# Editing an antibody Fv against ThiS

The target is the thiamine biosynthesis protein ThiS.

Target sequence: MNPPVDTSTHTPAHAPVTVSVNGEPREVAPGTALDALVGTLTEAHSGVAAALNETVVPRAQWPLTPLAEGDRVEVLTAVQGG

Starting Fv, numbered sequentially along each chain: VH: QVQLQESGPGLVKPSETLSLTCTVSGGSISGGNYRWGWIRQPPGKGLEWIGSIYYSGSTKYNPSLKSRVTISVDTSKNQFSLKMNSMTAADTAVYYCARIQLIIVGGDGGPLVRDLDYWGQGTLVTVSS VL: QSALTQPPSVSGAPGQRVAISCTGSSANVGARNNVHWYQQLPRTAPKLLIYGNSYRASGVPDRFSGSQSGTSASLVITGLQPEDEADYFCQSYDSSSRRLVFGTGTKVTVL

The predicted pose of the binder on its target:
């Protein structure tokens, strides 16, 4: 079943998306991926990890992981593996 | 070696506010992938997580207690604190502070764990008229 | 109320094996929600024993081991010693309520 198509003559407004980062609210542009968000917080190329909604996202998947309204992101620095 | 120590009154009257402080020594409260938590244990019963705070001030609370709990941090004193309003006899418990470690196990993309790797000795808080 | 259920007690003679179960739900025990174990000796604070299902904390003897399968986890003590007489709690993160949750606790008695 397909959703209804909006036939209005106006371009829909693109509202900012609100996520949380380490518990703090943050607004991002629609379509922002996880790599861009993490890049605003740290310039580190290694030793950084991210979880989205309690699930760790592998680094290679960050550019492929768009953020949605209400997403919860945790950014971990100086990460150690067990 | 990181050590945590609770301090505060052991007796609180009903309807009053509990105020506890946890002092961290042998390590810094700032930085790292840690949250700083409060846990309680009624006598002879199990453990209940009250809430936690990141050193930046960001808090998480147990939803069942959120309306009466405030956790705060003072990084200059290497301390974090608990205030709990409207105390009743049901709040009688040993109160612990603890460090909550956030780590990833099993390599990149592995699960995020949240374990309590250092605990204070605990302080008994009795609510009595 | 507790989200993780443990047997109230288990017992064994010195040298024997005991196992403690920790049963949860898909929201708190599974591939994404690891289980941690704490030992609480009488009148003391809990001490981390096992984290991430099966990793021993520093200084914990090999006779303590942990595992997880489905929505349950297990702590096994082999070569039971009198000093192991304590309460044992499991703990995890509950994704649906976004809180740390503890098991109901198990008293281990050494006969």

Every structure and binding change here is a computer prediction, not a measurement.

## 1. VL Y93A

Q: Does VL Y93A bring about stronger predicted binding than the starting design?

A: No, predicted binding weakens. VL Y93, in CDR-L3, rests against the target's loop residue E54 and hydrogen bonds to it. Alanine has neither the ring nor the hydroxyl for that job, and the model finds no reliable way to dock the variant. The starting design remains the running best.

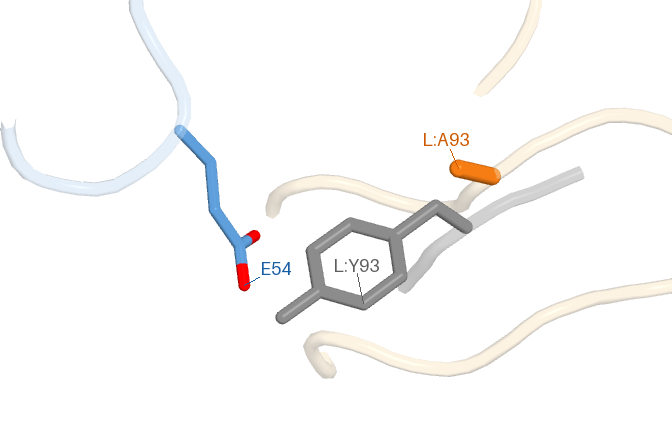
VL Y93A beside target E54, with the old side chain in gray, the new one in orange and the target in blue. The close-ups each come from a single predicted structure, whose polar contacts are dashed; the description keeps to bonds found in a majority of the models.

## 2. VH N33G

Q: Can you tell me whether VH N33G improves or worsens predicted binding?

A: It worsens it. VH N33, in CDR-H1, touches a target strand, leaning on L76 and hydrogen bonding to the backbone of T77. With glycine, no clear pose emerges. Losing the side chain probably removes an anchor and may also loosen the loop. The edit is dropped.

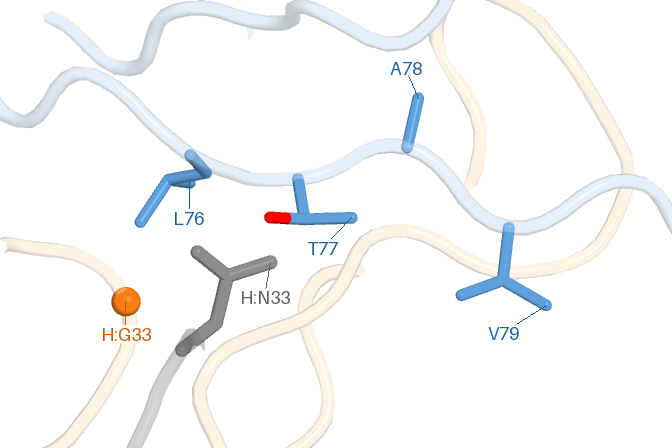
VH N33G near target L76, T77, A78 and V79.

## 3. VH L102D + G106V

Q: How does predicted affinity change with VH L102D + G106V?

A: Predicted affinity falls. Both positions are in CDR-H3, where L102 lies against target L76 and G106 makes no lasting contact. The variant cannot be placed with confidence. Aspartate is a poor partner for leucine, and valine could restrict a flexible loop, but the two effects cannot be separated. Neither edit is kept.

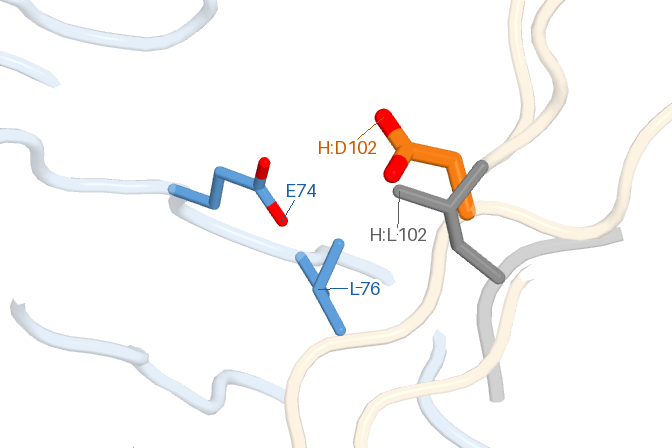
VH L102D, laid onto the earlier design's pose, with target E74 and L76.

## 4. VH G32I + N33D

Q: Is VH G32I + N33D expected to bind more strongly than the running best?

A: Yes, stronger binding is predicted. In CDR-H1, G32 has no steady contact, whereas I32 brushes target N22, V75 and T77. D33 keeps asparagine's bond to the T77 backbone, adds one to the threonine side chain, and packs against T77 instead of L76.

Elsewhere, VH R35 gains a salt bridge with target E74, VH Y54 bonds to target N22, and VH L112 meets target L76. The pair may seat the whole heavy chain better, though neither edit can take the credit alone. Both enter the running best.

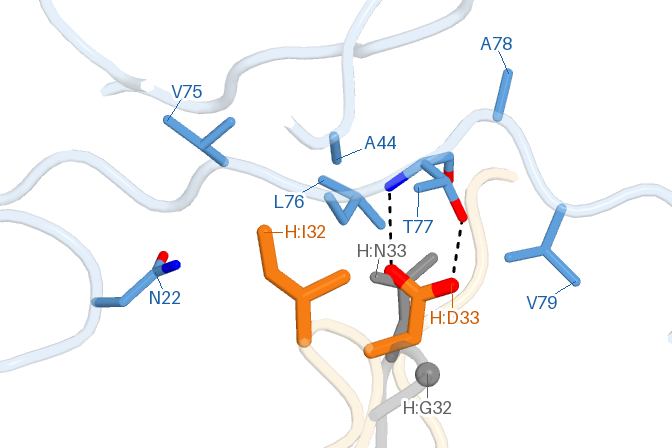
VH G32I + N33D with target N22, V75, L76, T77 and their neighbors.

## 5. VH Y54G

Q: Does VH Y54G help or hurt modelled binding?

A: It hurts badly. VH Y54, in CDR-H2, both covers and hydrogen bonds to the target's loop residue N22. Glycine can replace neither the broad ring nor its polar tip, which plausibly explains why the predicted complex becomes uncertain. Tyrosine stays.

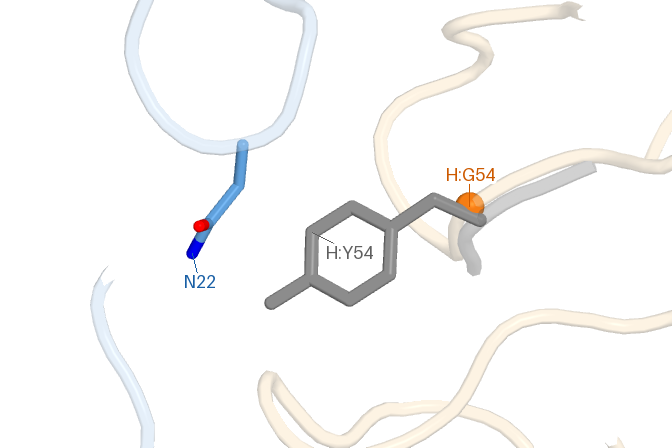
VH Y54G beside target N22.

## 6. VH L102R

Q: What happens to predicted affinity with VH L102R?

A: It falls sharply. In the running best, this CDR-H3 leucine only grazes target E74 and L76, yet arginine leaves the model without a trustworthy pose. Such light contacts hardly explain the loss, though a long, charged side chain may be difficult to fit here. Leucine stays.

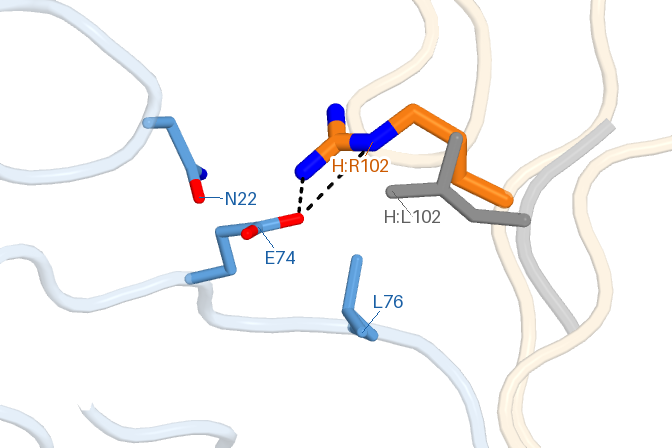
VH L102R near target N22, E74 and L76.

## 7. VH I32P

Q: Does VH I32P give stronger computed binding than the running best?

A: No, computed binding weakens. Proline skims target N22, V75 and T77 as isoleucine does, and brushes L76 too. Farther away, the salt bridges from VH R35 to target E74 and from VH R114 to target E54 disappear.

New contacts form, including a bridge from VH K60 to target E54, but apparently do not compensate. Proline's rigid backbone may shift CDR-H1 and the fit around it. I32 is retained.

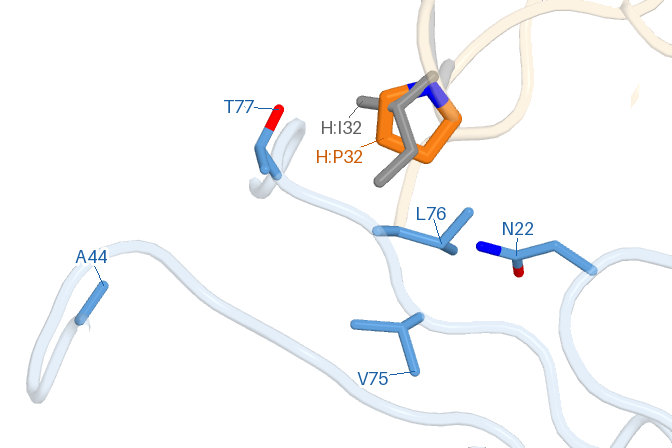
VH I32P with target N22, A44, V75, L76 and T77.

## 8. VH S56R

Q: Can you tell me whether VH S56R improves or worsens predicted binding?

A: It improves it. VH S56, in CDR-H2, touches and hydrogen bonds to the target's strand residue E24. Arginine keeps the packing and forms a salt bridge, so matching the glutamate's charge is the likely benefit. VH S58 also moves its backbone-directed bond from target G23 to N22, and VH I32 settles against target T77. R56 joins the running best.

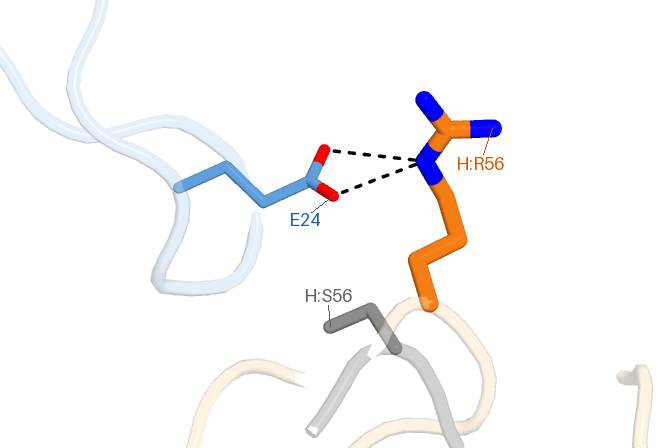
VH S56R beside target E24.

## 9. VH L102R

Q: With VH R56 in place, how does VH L102R change predicted affinity?

A: Predicted affinity drops steeply. L102 now lies against target E74, and arginine turns that contact into a salt bridge. VH I103 and I104 gain contacts too. However, VH R35 loses its own bridge to E74, and VH I32 leaves target L76 and T77. The new charge seems to come at the cost of the CDR-H1 contacts. The edit is discarded.

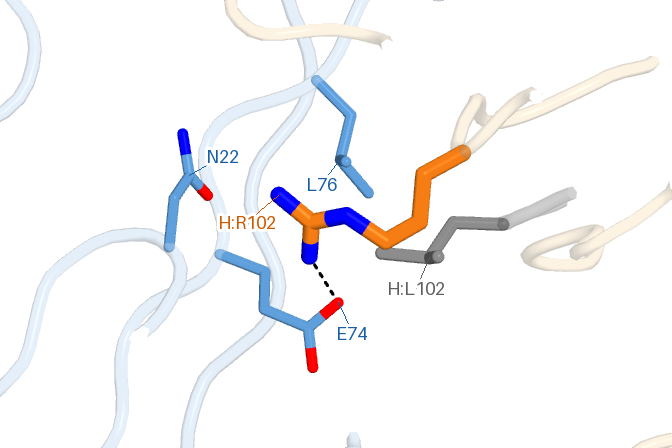
VH L102R with target N22, E74 and L76.

## 10. VH R56S + G110W

Q: Does VH R56S + G110W strengthen predicted binding over the running best?

A: No, predicted binding weakens greatly. Serine trades the salt bridge with target E24 for a hydrogen bond, undoing candidate 8's gain. In CDR-H3, G110 bonds backbone to backbone with target V56, while tryptophan makes only glancing contact.

VH L112 also loses its backbone bond to target E54. The reversal probably explains part of the drop, and tryptophan's bulk may keep the two backbones apart. Neither edit carries forward.

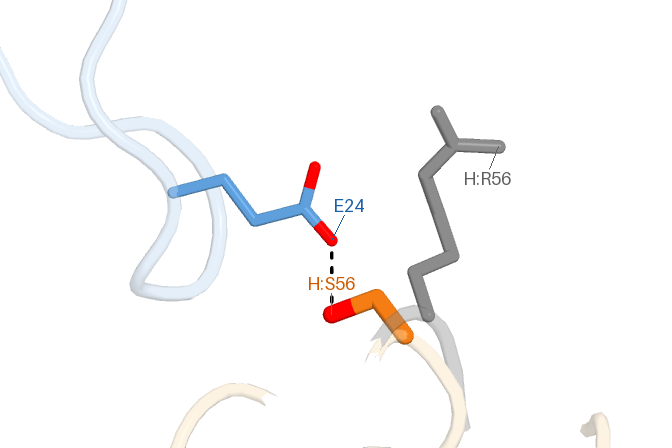
VH R56S beside target E24.

## 11. VL S95R

Q: Is modelled binding better or worse with VL S95R?

A: Neither; it looks neutral. VL S95, in CDR-L3, has no regular target partner. Arginine reaches the backbone of target N53 with a hydrogen bond and lies against E54, without forming a salt bridge. The added contacts may only just repay the cost of pinning down a flexible side chain. The running best is unchanged.

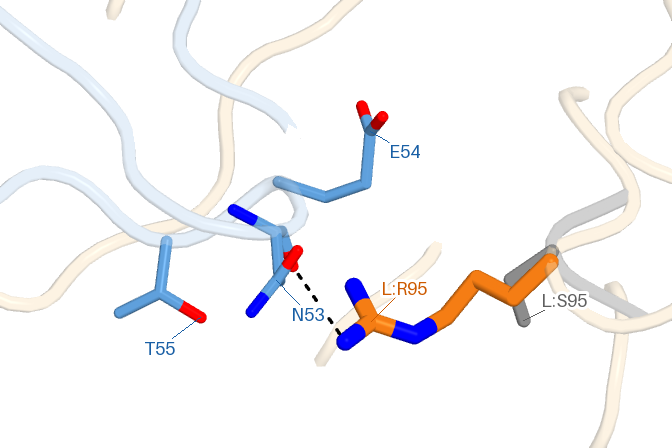
VL S95R with target N53, E54 and T55.

## 12. VH D33N + Y54N

Q: What does VH D33N + Y54N do to predicted affinity?

A: Predicted affinity falls a long way. N33 preserves the hydrogen bonds to target T77 but shifts its packing to L76. N54 bonds to the backbone of target N22 and gives up tyrosine's packing on that residue. The bridge from VH R35 to target E74 also goes. Hydrogen bonds alone seem insufficient, although either edit could be responsible. Both are set aside.

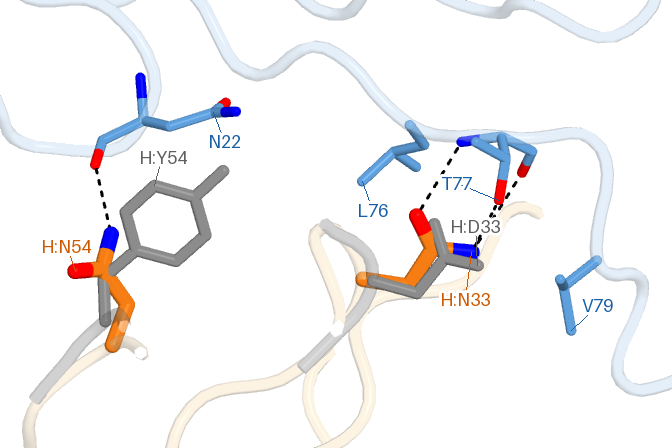
VH D33N + Y54N with target N22, L76, T77 and V79.

## 13. VL R32L

Q: Does VL R32L bring stronger predicted binding than the running best?

A: No; predicted binding is about the same. VL R32, in CDR-L1, rests on the target's loop residue T55 and hydrogen bonds to it. Leucine loses the bond and scarcely reaches the threonine, which suggests this contact contributes little. With nothing gained, R32 stays.

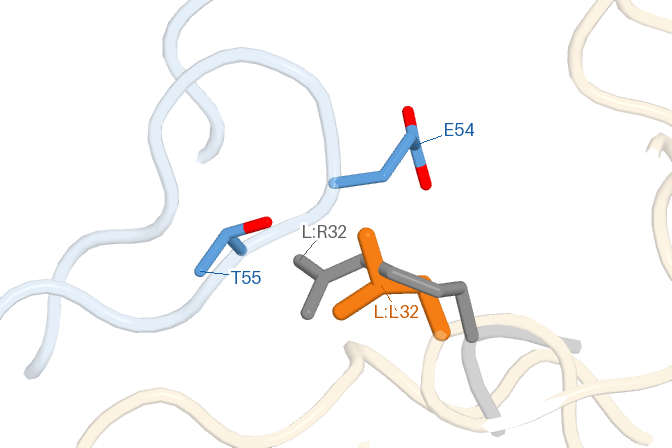
VL R32L near target E54 and T55.

## 14. VH I103R

Q: Can you tell me whether VH I103R improves or worsens computed binding?

A: It improves it. VH I103, in CDR-H3, makes only faint contact with target L76. Arginine instead lies against Q80, near the target's C-terminus. No salt bridge appears, so the benefit may come from a longer, polar side chain reaching a polar neighbor. R103 is added to the running best.

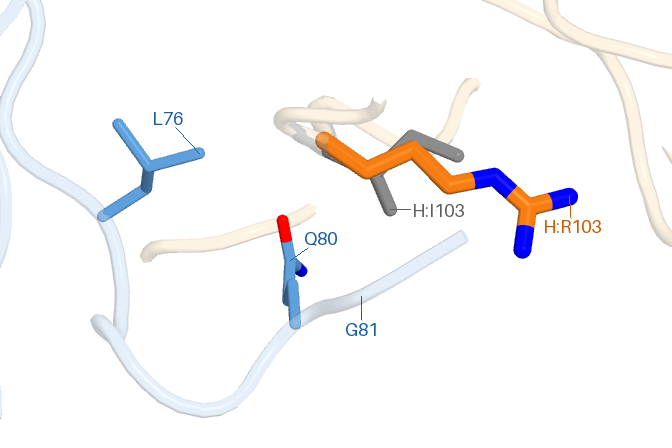
VH I103R with target L76, Q80 and G81.

## 15. VH D33S

Q: How does predicted affinity respond to VH D33S?

A: It falls. Serine still hydrogen bonds to the backbone and side chain of target T77. It packs against target L76, however, where aspartate lies against T77 and Q80. VH I32 gains contact with target V75, but that does not make up the difference. Aspartate's shape or charge apparently matters beyond its hydrogen bonds, and D33 stays.

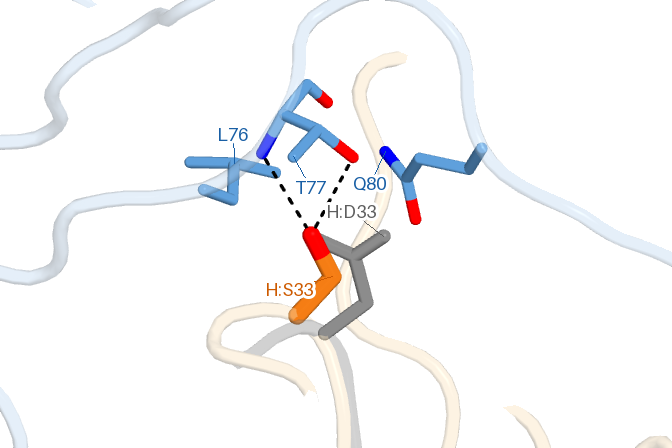
VH D33S with target L76, T77 and Q80.

## 16. VL Y93R

Q: Does VL Y93R yield stronger predicted binding than the running best?

A: No, predicted binding is much weaker. In CDR-L3, Y93 still lies against target E54, now without the hydrogen bond. Arginine offers an opposite charge, yet no convincing pose results. Since alanine also fares worse here, the aromatic ring is probably what counts. The edit is not kept.

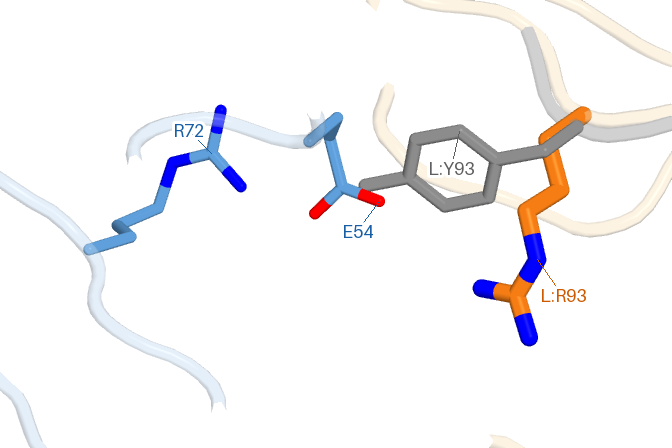
VL Y93R, laid onto the earlier design's pose, with target E54 and R72.

## 17. VH Q101E + L102R

Q: Does VH Q101E + L102R help or hurt predicted binding?

A: It hurts considerably. In CDR-H3, Q101 grazes target Q80 and the L102 backbone bonds to it; both contacts vanish. R102 instead bridges to target E74, bonds to N22 and the V75 backbone, and packs against L76.

Meanwhile, VH R35 loses its bond to target N22, and VH L112 loses its packing on target A51 and its backbone bond to E54. Candidates 6 and 9 make arginine the likelier cause, though E101 is never tested alone. Neither edit is kept.

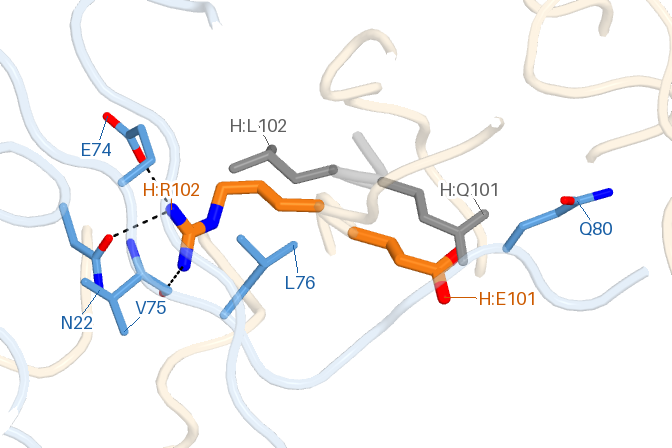
VH Q101E + L102R with target N22, E74, V75, L76 and Q80.

## The final design

The overall best is candidate 14, carrying VH G32I + N33D + S56R + I103R. It is predicted to bind far better than the start, with a moderately confident interface.

Final sequence: VH: QVQLQESGPGLVKPSETLSLTCTVSGGSISGIDYRWGWIRQPPGKGLEWIGSIYYRGSTKYNPSLKSRVTISVDTSKNQFSLKMNSMTAADTAVYYCARIQLRIVGGDGGPLVRDLDYWGQGTLVTVSS VL: QSALTQPPSVSGAPGQRVAISCTGSSANVGARNNVHWYQQLPRTAPKLLIYGNSYRASGVPDRFSGSQSGTSASLVITGLQPEDEADYFCQSYDSSSRRLVFGTGTKVTVL

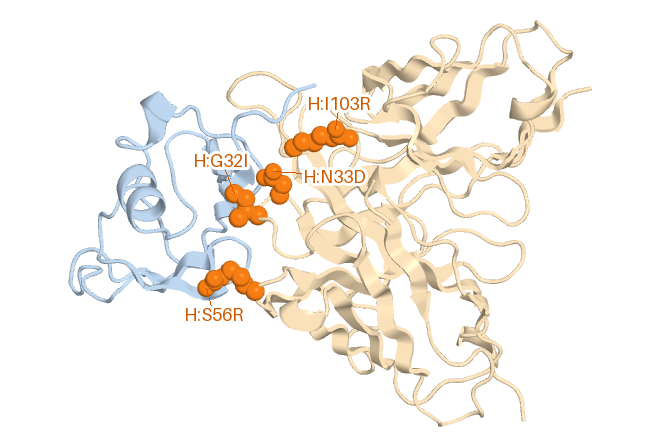
The final complex, with the target in pale blue, the binder in pale orange and the side chains that differ from the start as orange spheres.

## What ThiS wants from a binder

The predictions favor an interface led by VH. Along the target's E74 to T77 strand, they favor isoleucine at VH 32 and aspartate at VH 33, with VH I104 and L112 providing hydrophobic cover for target L76. Tyrosines at VH 54 and VL 93 suit target N22 and E54, respectively.

Positive charge is favored in particular places: VH R56 pairs with target E24, VH R35 with E74, and VH R114 with E54 and E74. Arginine also suits VH 103, against target Q80. Glycines at VH 109 and 110 bond to the target's V56 backbone and look worth preserving, while the edits at VL 32 and 95 make little difference.

The predictions argue against proline at VH 32, glycine or serine at VH 33, and replacing either of those tyrosines. They consistently disfavor arginine in place of VH L102, even when it forms a salt bridge, so a new contact should be weighed against those it displaces.